# Mutating a nanobody against a GST-domain protein

The target is a glutathione S-transferase N-terminal domain-containing protein from Sphingomonadaceae.

Target: MNMSEFRPVLYLKASCPFCLKVAAFLCEADLLDGCDMREFWPGDEREQPIRAELAAHLETVTLPAMQYAPDAYMTESDAIIQHFAEQSGIDPDALPFFQYVVSGPMRRMREQFMEIRRLSQEAVPVA

Starting nanobody, numbered sequentially: QVQLQESGGGLVQAGGSLRLSCTTSGRFISFGLVSWFRQAPGEEREFVGAIDWVSDYTYYADSVKGRFTISRDNAKNTFYLQMNSLKTEDTAVYYCAAASDTMDEDPKAYAYWGQGTQVTVSS

Predicted complex (target, then binder):
Amino acid sequence: MNMSEFRPVLYLKASCPFCLKVAAFLCEADLLDGCDMREFWPGDEREQPIRAELAAHLETVTLPAMQYAPDAYMTESDAIIQHFAEQSGIDPDALPFFQYVVSGPMRRMREQFMEIRRLSQEAVPVA
Amino acid sequence: QVQLQESGGGLVQAGGSLRLSCTTSGRFISFGLVSWFRQAPGEEREFVGAIDWVSDYTYYADSVKGRFTISRDNAKNTFYLQMNSLKTEDTAVYYCAAASDTMDEDPKAYAYWGQGTQVTVSS
């Protein structure tokens, strides 16, 4: 393996907003073509093989995940983005489309999820 | 990328109060959830409560609701767990944990963990 040329493998779950965050960054940074993408839809035939592969290398399997070197895997969308940012010198805070996505629609989606959780926690028990 | 360090544990009598600190370094690019877990000897880690890094929304396990409060001080990159009306069953090692990609209570969903701080509540 050429150590300076390892091609990362990204594991993505469709409908996952954290996977969208990674894809949005890589697309605007023009880094997406440098990655191999392995995506599954919840419940499709690709899901279990991908999760089994990740489980062999990760204590806990979450998506997105990435193989960034031989036998080296990571999770967490922010950590994945930071890995590419450090490697490329591209600052995520300087990417206007990425910032629009995370500060607008994704922020609102997270706020709505937290509101649903708040309402569920405050449900009055039947007395 | 994100590092966590707990402090403030110790011995306290039942009915007393104690405040734990979780000092963070590094950052989340967009979002994060900081949670407190605890583990008594021979038991699995138990969710205590969480604070959303962006909205400051907090939520708690039923066993501590009304007695424990989570807050933060952004200037010090520190999250706090204020524990009041302590009971002997609150005795445990307390951990802070963080993740960007979760909004739930499962410790397996958290990527970053502190080393833990012991809380002992005497009767």
């Amino acid at each position: 393996m050429n150590m300076s040329e390892f091609r990362p493998v990204l594991y993505l779950k469709a409908s996952c907003p954290f996977c969208l965050k990674v894809a949005a960054f890589l697309c605007e940074a023009d880094l997406l073509d440098g990655c191999d993408m392995r995506e599954f839809w919840p419940g499709d035939e690709r899901e279990q093989p991908i999760r089994a592969e990740l489980a062999a290398h990760l204590e806990t399997v979450t998506l997105p995940a990435m193989q960034y070197a031989p036998d080296a895997y990571m999770t967490e969308s922010d950590a994945i983005i930071q890995h590419f940012a450090e490697q490329s010198g591209i600052d995520p805070d300087a990417l206007p489309f990425f910032q629009y996505v995370v500060s607008g629609p994704m922020r609102r989606m997270r706020e709505q999820f937290m509101e649903i959780r708040r309402l569920s926690q405050e449900a009055v028990p039947v007395a | 990328q994100v590092q966590l360090q707990e402090s403030g544990g110790g011995l306290v009598q039942a009915g007393g109060s104690l405040r734990l600190s979780c000092t963070t370094s590094g950052r989340f690019i967009s979002f994060g959830l900081v949670s407190w877990f605890r583990q008594a000897p021979g038991e699995e880690r138990e969710f205590v409560g969480a604070i959303d890094w962006v909205s400051d929304y907090t939520y708690y396990a039923d066993s501590v609701k009304g007695r424990f409060t989570i807050s933060r001080d952004n200037a010090k990159n520190t999250f706090y767990l204020q524990m009041n009306s302590l009971k002997t069953e609150d005795t445990a090692v307390y951990y802070c944990a963080a993740a960007s990609d979760t909004m739930d209570e499962d410790p397996k969903a958290y990527a970053y963990w502190g080393q833990g701080t012991q809380v002992t509540v005497s009767s």

All structures and binding outcomes here are computed predictions, not measurements.

## D101K

Problem: The binder's CDR3 Asp101 contacts target Phe18 and Glu76 and hydrogen-bonds to Ser77. Is D101K predicted to be beneficial, detrimental or neutral?

Solution: Strongly detrimental, with no reliable placement on the target. Lysine would complement Glu76's charge, but probably cannot reproduce the shorter aspartate's fit at Ser77.

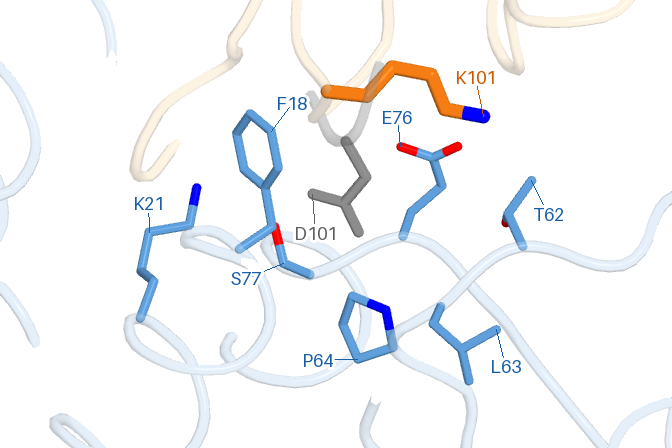
D101K (old side chain gray, new orange) near target Phe18, Glu76 and Ser77 (blue). Dashes in these pictures mark polar contacts in a single prediction; the text goes by what most predictions agree on, which may be fewer bonds.

## I29N and L33I

Problem: CDR1 Ile29 rests against target Asp78, Ile81, Pro92 and Phe98; binder Leu33 grazes target Arg110 and Met114. Do I29N and L33I tighten or loosen the modelled complex?

Solution: They loosen it greatly, leaving no dependable structure. Polar asparagine may suit that mostly hydrophobic patch poorly, though neither mutation is tested alone.

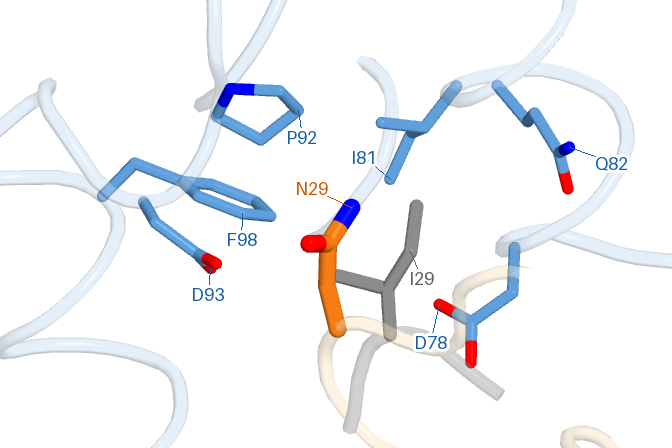
I29N near target Asp78, Ile81, Pro92 and Phe98.

## V54D and A99S

Problem: CDR2 Val54 skims target Arg107, and CDR3 Ala99 skims target Glu76. Do V54D and A99S reduce predicted affinity?

Solution: No, they raise it, and both enter the parent sequence. Asp54 forms a salt bridge with Arg107, and Ser99 hydrogen-bonds to Glu76. Either new polar pairing could explain the gain.

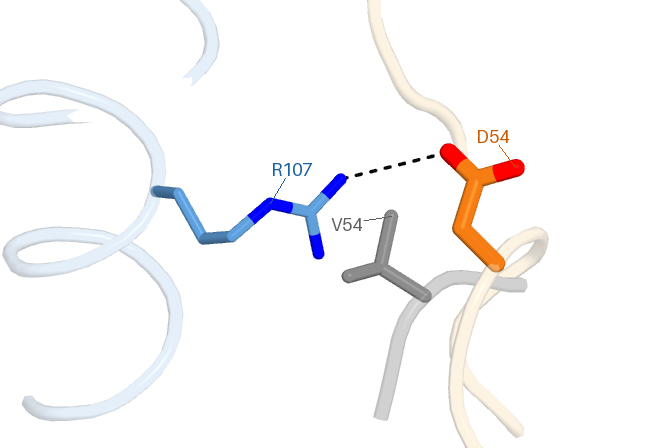
V54D near target Arg107.

## S30G and A111R

Problem: CDR1 Ser30 hydrogen-bonds to target Lys21 and Asp78; CDR3 Ala111 contacts target Glu76. Which should bind more strongly, S30G with A111R or the parent sequence?

Solution: The model favors the parent sequence. Gly30 loses those bonds, while Arg111 meets Glu76 without a salt bridge. Lost bonding or arginine's bulk might be responsible.

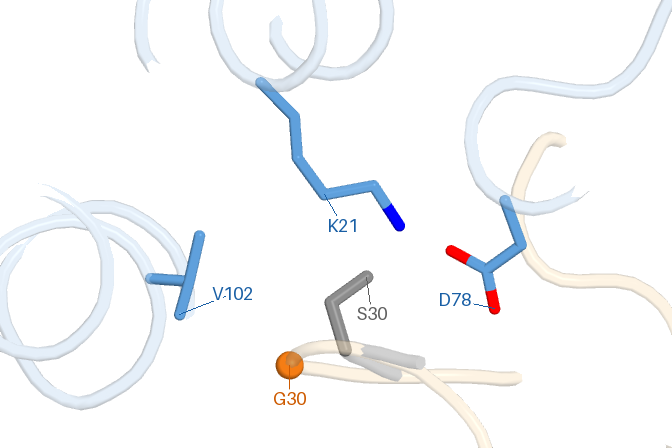
S30G near target Lys21, Asp78 and Val102.

## F31G and E105D

Problem: CDR1 Phe31 lies against target Phe18, Lys21, Met106 and Arg110; CDR3 Glu105 salt-bridges target Arg117. F31G with E105D: keep or toss?

Solution: Keep; predicted binding improves, and both join the parent sequence. The new residues make little contact, but binder Ser30 gains a backbone hydrogen bond to Lys21, and binder Asp54's salt bridge moves from target Arg107 to Arg110. Removing the ring may let neighbors settle, though E105D could contribute.

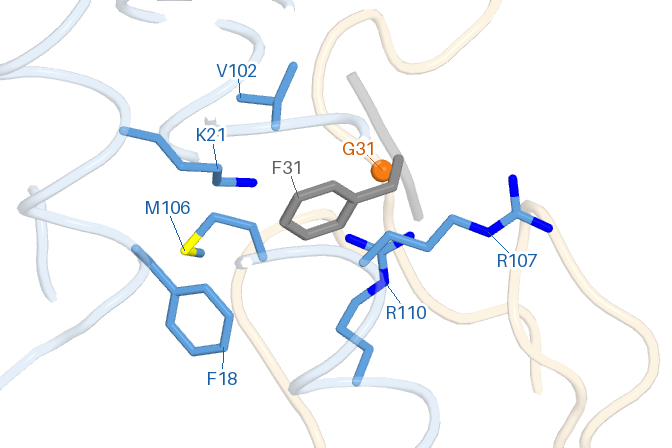
F31G near target Phe18, Lys21, Met106 and Arg110.

## S30A and D101L

Problem: Binder Ser30 hydrogen-bonds to target Lys21 and Asp78, and binder Asp101 to target Ser77. Is S30A with D101L expected to be beneficial, detrimental or neutral?

Solution: Severely detrimental; the model finds no convincing arrangement. Neither replacement side chain can hydrogen-bond, which probably undermines anchoring in one or both loops.

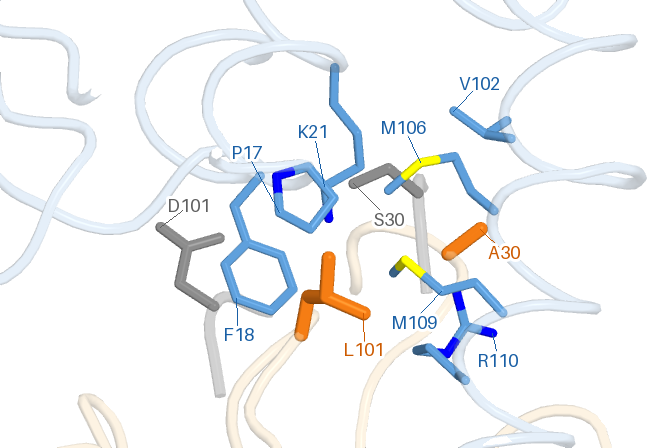
D101L and S30A, laid onto the earlier design's pose, with target Phe18, Lys21, Val102 and Arg110.

## S30G

Problem: Binder Ser30 engages target Lys21 and Asp78 through both hydroxyl and backbone. Does S30G alone tighten or loosen the modelled complex?

Solution: Neither appreciably, so the parent sequence stays. Gly30's backbone hydrogen-bonds to target Asp78 and Arg110, perhaps compensating for the hydroxyl. This casts suspicion on A111R in the earlier pairing, although the parent sequence has since changed.

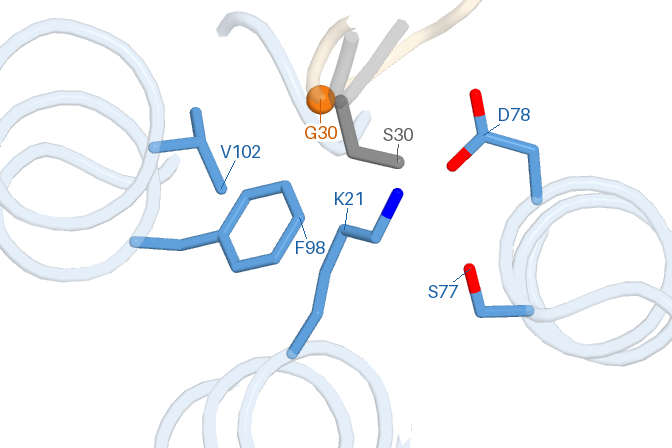
S30G near target Lys21, Asp78 and Phe98.

## S99K

Problem: Binder Ser99 hydrogen-bonds to target Glu76. Does S99K reduce predicted affinity?

Solution: Yes, sharply, and no trustworthy complex emerges. Since alanine and serine are both accommodated here, lysine is probably too long, despite its complementary charge.

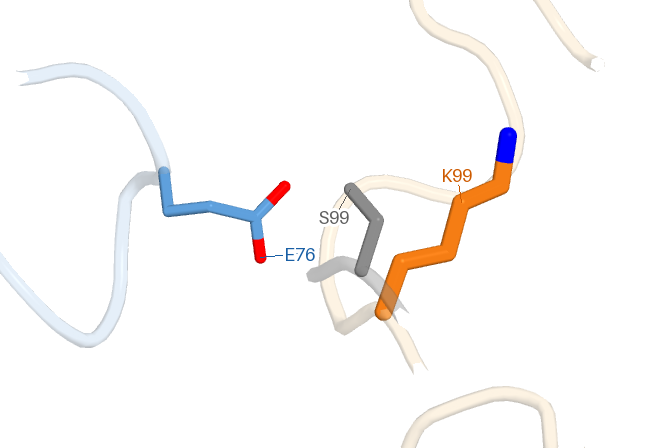
S99K near target Glu76.

## Y57A

Problem: CDR2 Tyr57 lies along Glu111, Met114 and Glu115 of a target helix. Which ranks higher in predicted binding, Y57A or the parent sequence?

Solution: The parent sequence. Ala57 reaches only Met114, suggesting that the ring's broad coverage of the helix matters.

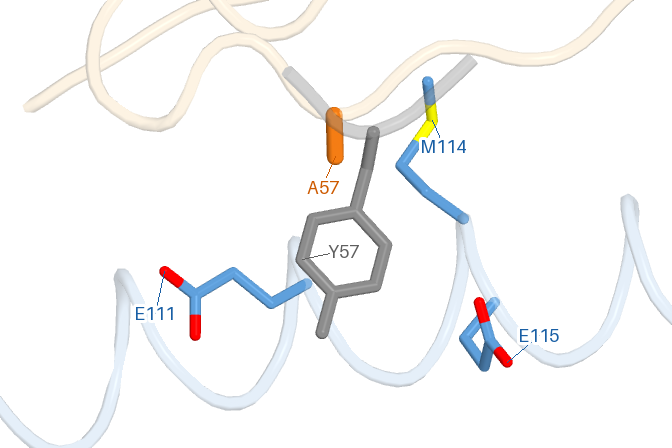
Y57A near target Glu111, Met114 and Glu115.

## G31E

Problem: Binder Gly31 only brushes target Lys21 and Arg110. G31E: keep or toss?

Solution: Toss; predicted binding worsens greatly. Glu31 salt-bridges both residues but sits near the negative target Asp78. Binder Ser30 loses its backbone bond to Lys21, and binder Arg27 its salt bridge to target Asp93. Repulsion and loop displacement probably outweigh the new pairings.

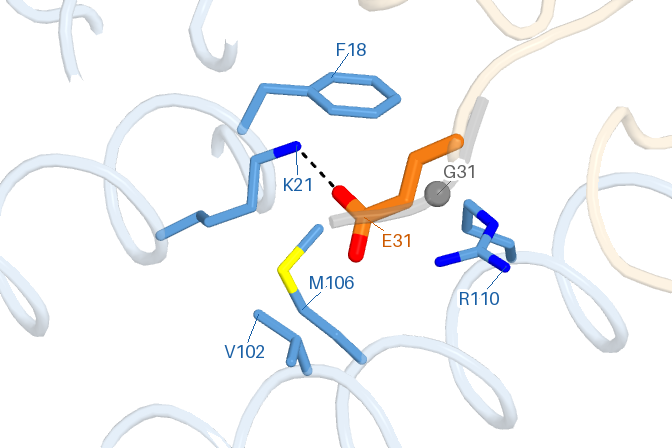
G31E near target Phe18, Lys21 and Arg110.

## K108Y and Y112R

Problem: CDR3 Lys108 grazes target Thr60 and Thr62; binder Tyr112 leans on target Glu76. Is the predicted effect of K108Y with Y112R beneficial, detrimental or neutral?

Solution: Detrimental. Tyr108 hardly reaches Thr60, and Arg112 salt-bridges Glu76 while binder Ser100 loses a hydrogen bond there. Arginine may compete for that carboxylate, but its effect is not isolated.

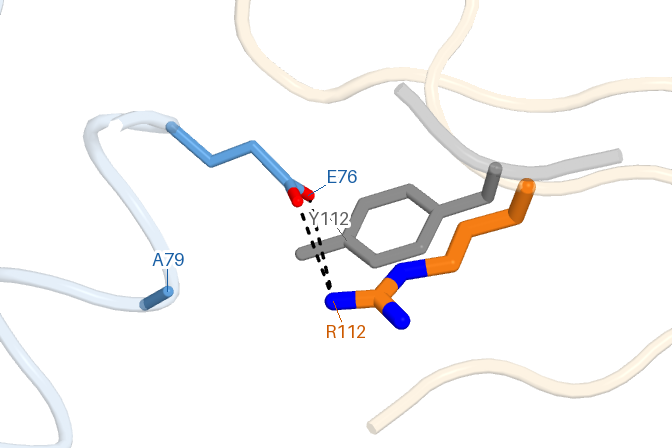
Y112R near target Glu76 and Ala79.

## S100V

Problem: CDR3 Ser100 hydrogen-bonds to target Lys21, Glu76, Ser77 and Asp78. Does S100V tighten or loosen the computed complex?

Solution: It loosens it greatly. Val100 merely rests against Asp78. Valine lacks a hydroxyl, and its branching probably disturbs the backbone bonds too.

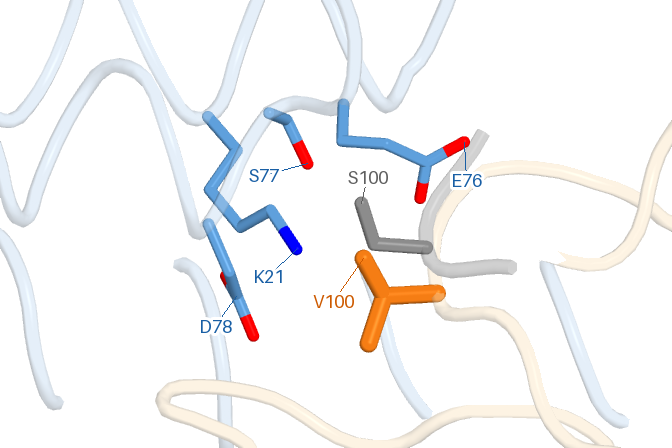
S100V near target Lys21, Glu76, Ser77 and Asp78.

## A109L

Problem: CDR3 Ala109 lightly contacts target Glu76. Does A109L reduce expected affinity?

Solution: No, it raises it and enters the parent sequence. Leu109 only skims target Thr62 and Glu76, while binder Met103 trades contact with target Phe18 for Met114. These contacts do not clearly explain the gain.

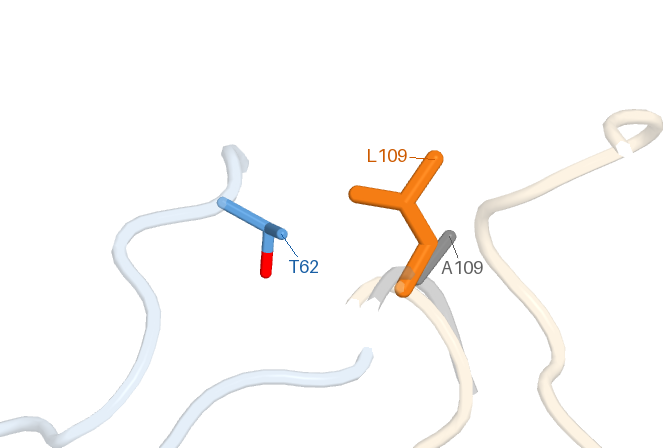
A109L near target Thr62.

## D101S and D104R

Problem: Binder Asp101 hydrogen-bonds to target Ser77 beside Glu76; binder Asp104 brushes target Phe113 and Arg117. Which is predicted to bind more strongly, D101S with D104R or the parent sequence?

Solution: The parent sequence. Ser101 keeps the Ser77 bonds and Arg104 scarcely meets Arg117, so the contacts offer no clear cause. Reduced packing by serine, or positive charge near Arg117, might contribute.

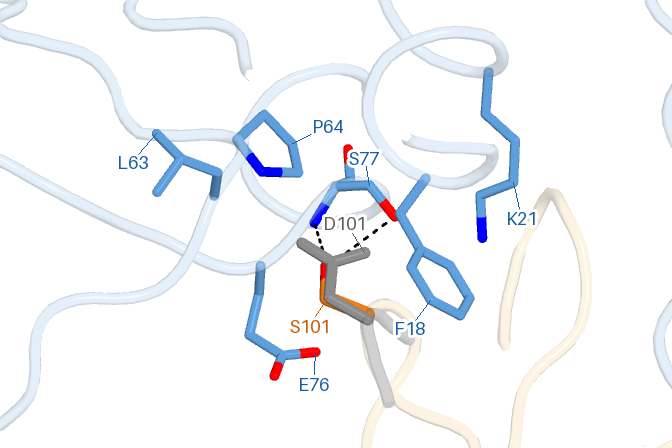
D101S near target Phe18, Glu76 and Ser77.

## S100N and M103Y

Problem: Binder Ser100 hydrogen-bonds to target Lys21 and Glu76 through Asp78; CDR3 Met103 nestles against target Arg110, Phe113 and Met114. S100N with M103Y: keep or toss?

Solution: Toss; modelled binding worsens. Tyr103 adds contacts with target Phe18 and Arg117, but Asn100 loses the Lys21 bond and the side-chain bond to Glu76. The disrupted network may be the cost, though either larger residue could be responsible.

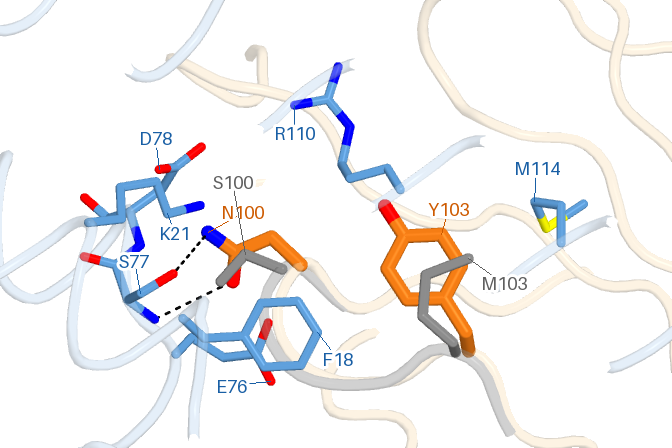
S100N and M103Y near target Phe18, Glu76, Asp78 and Met114.

## F28Y and T102K

Problem: CDR1 Phe28 sits against target Asp78; CDR3 Thr102 grazes target Phe18. Is F28Y with T102K predicted to be beneficial, detrimental or neutral?

Solution: Strongly detrimental. Both new residues make only glancing contact, and binder Ser30 and Asp54 lose backbone bonds to target Lys21 and Arg107, respectively. Either mutation may shift how the loops sit.

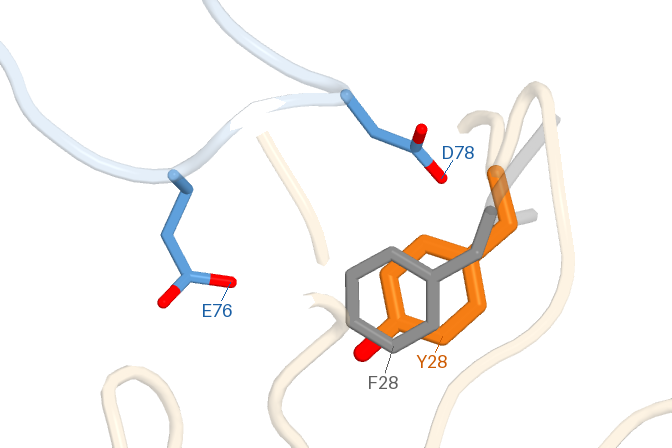
F28Y near target Glu76 and Asp78.

## F31G, V54D, A99S, E105D and A109L

The best design carries these five mutations and is predicted to bind far better than the start.

Final sequence: QVQLQESGGGLVQAGGSLRLSCTTSGRFISGGLVSWFRQAPGEEREFVGAIDWDSDYTYYADSVKGRFTISRDNAKNTFYLQMNSLKTEDTAVYYCAASSDTMDDDPKLYAYWGQGTQVTVSS

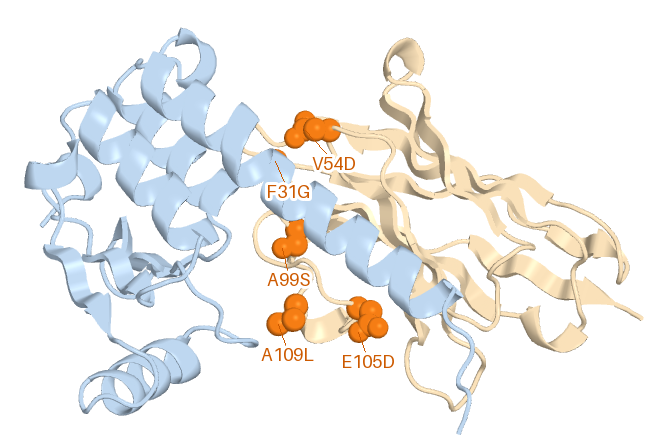
The final complex, with the target pale blue, the binder pale orange and side chains differing from the start as orange spheres.

The predictions favor short polar side chains at binder positions 99 to 101, with Ser99, Ser100 and Asp101 hydrogen-bonding along target Glu76 through Asp78. In CDR1, they favor designs retaining Phe28 against target Asp78 and hydrophobic Ile29 against target Ile81 and Pro92, followed by serine or glycine at 30 and glycine at 31.

Along the target's arginine-rich helix, the favored design pairs binder Asp52 and Asp54 with target Arg110, and binder Asp105 with target Arg117. Binder Tyr57 and Met103 supply broad packing around target Met114. Leucine outperforms alanine at binder position 109, for unclear reasons.

The predictions disfavor lysine at binder position 99 or 101, valine at 100, glutamate at 31 and alanine at 57. A nearby opposite charge is not enough to justify a long side chain that may disrupt existing hydrogen bonds.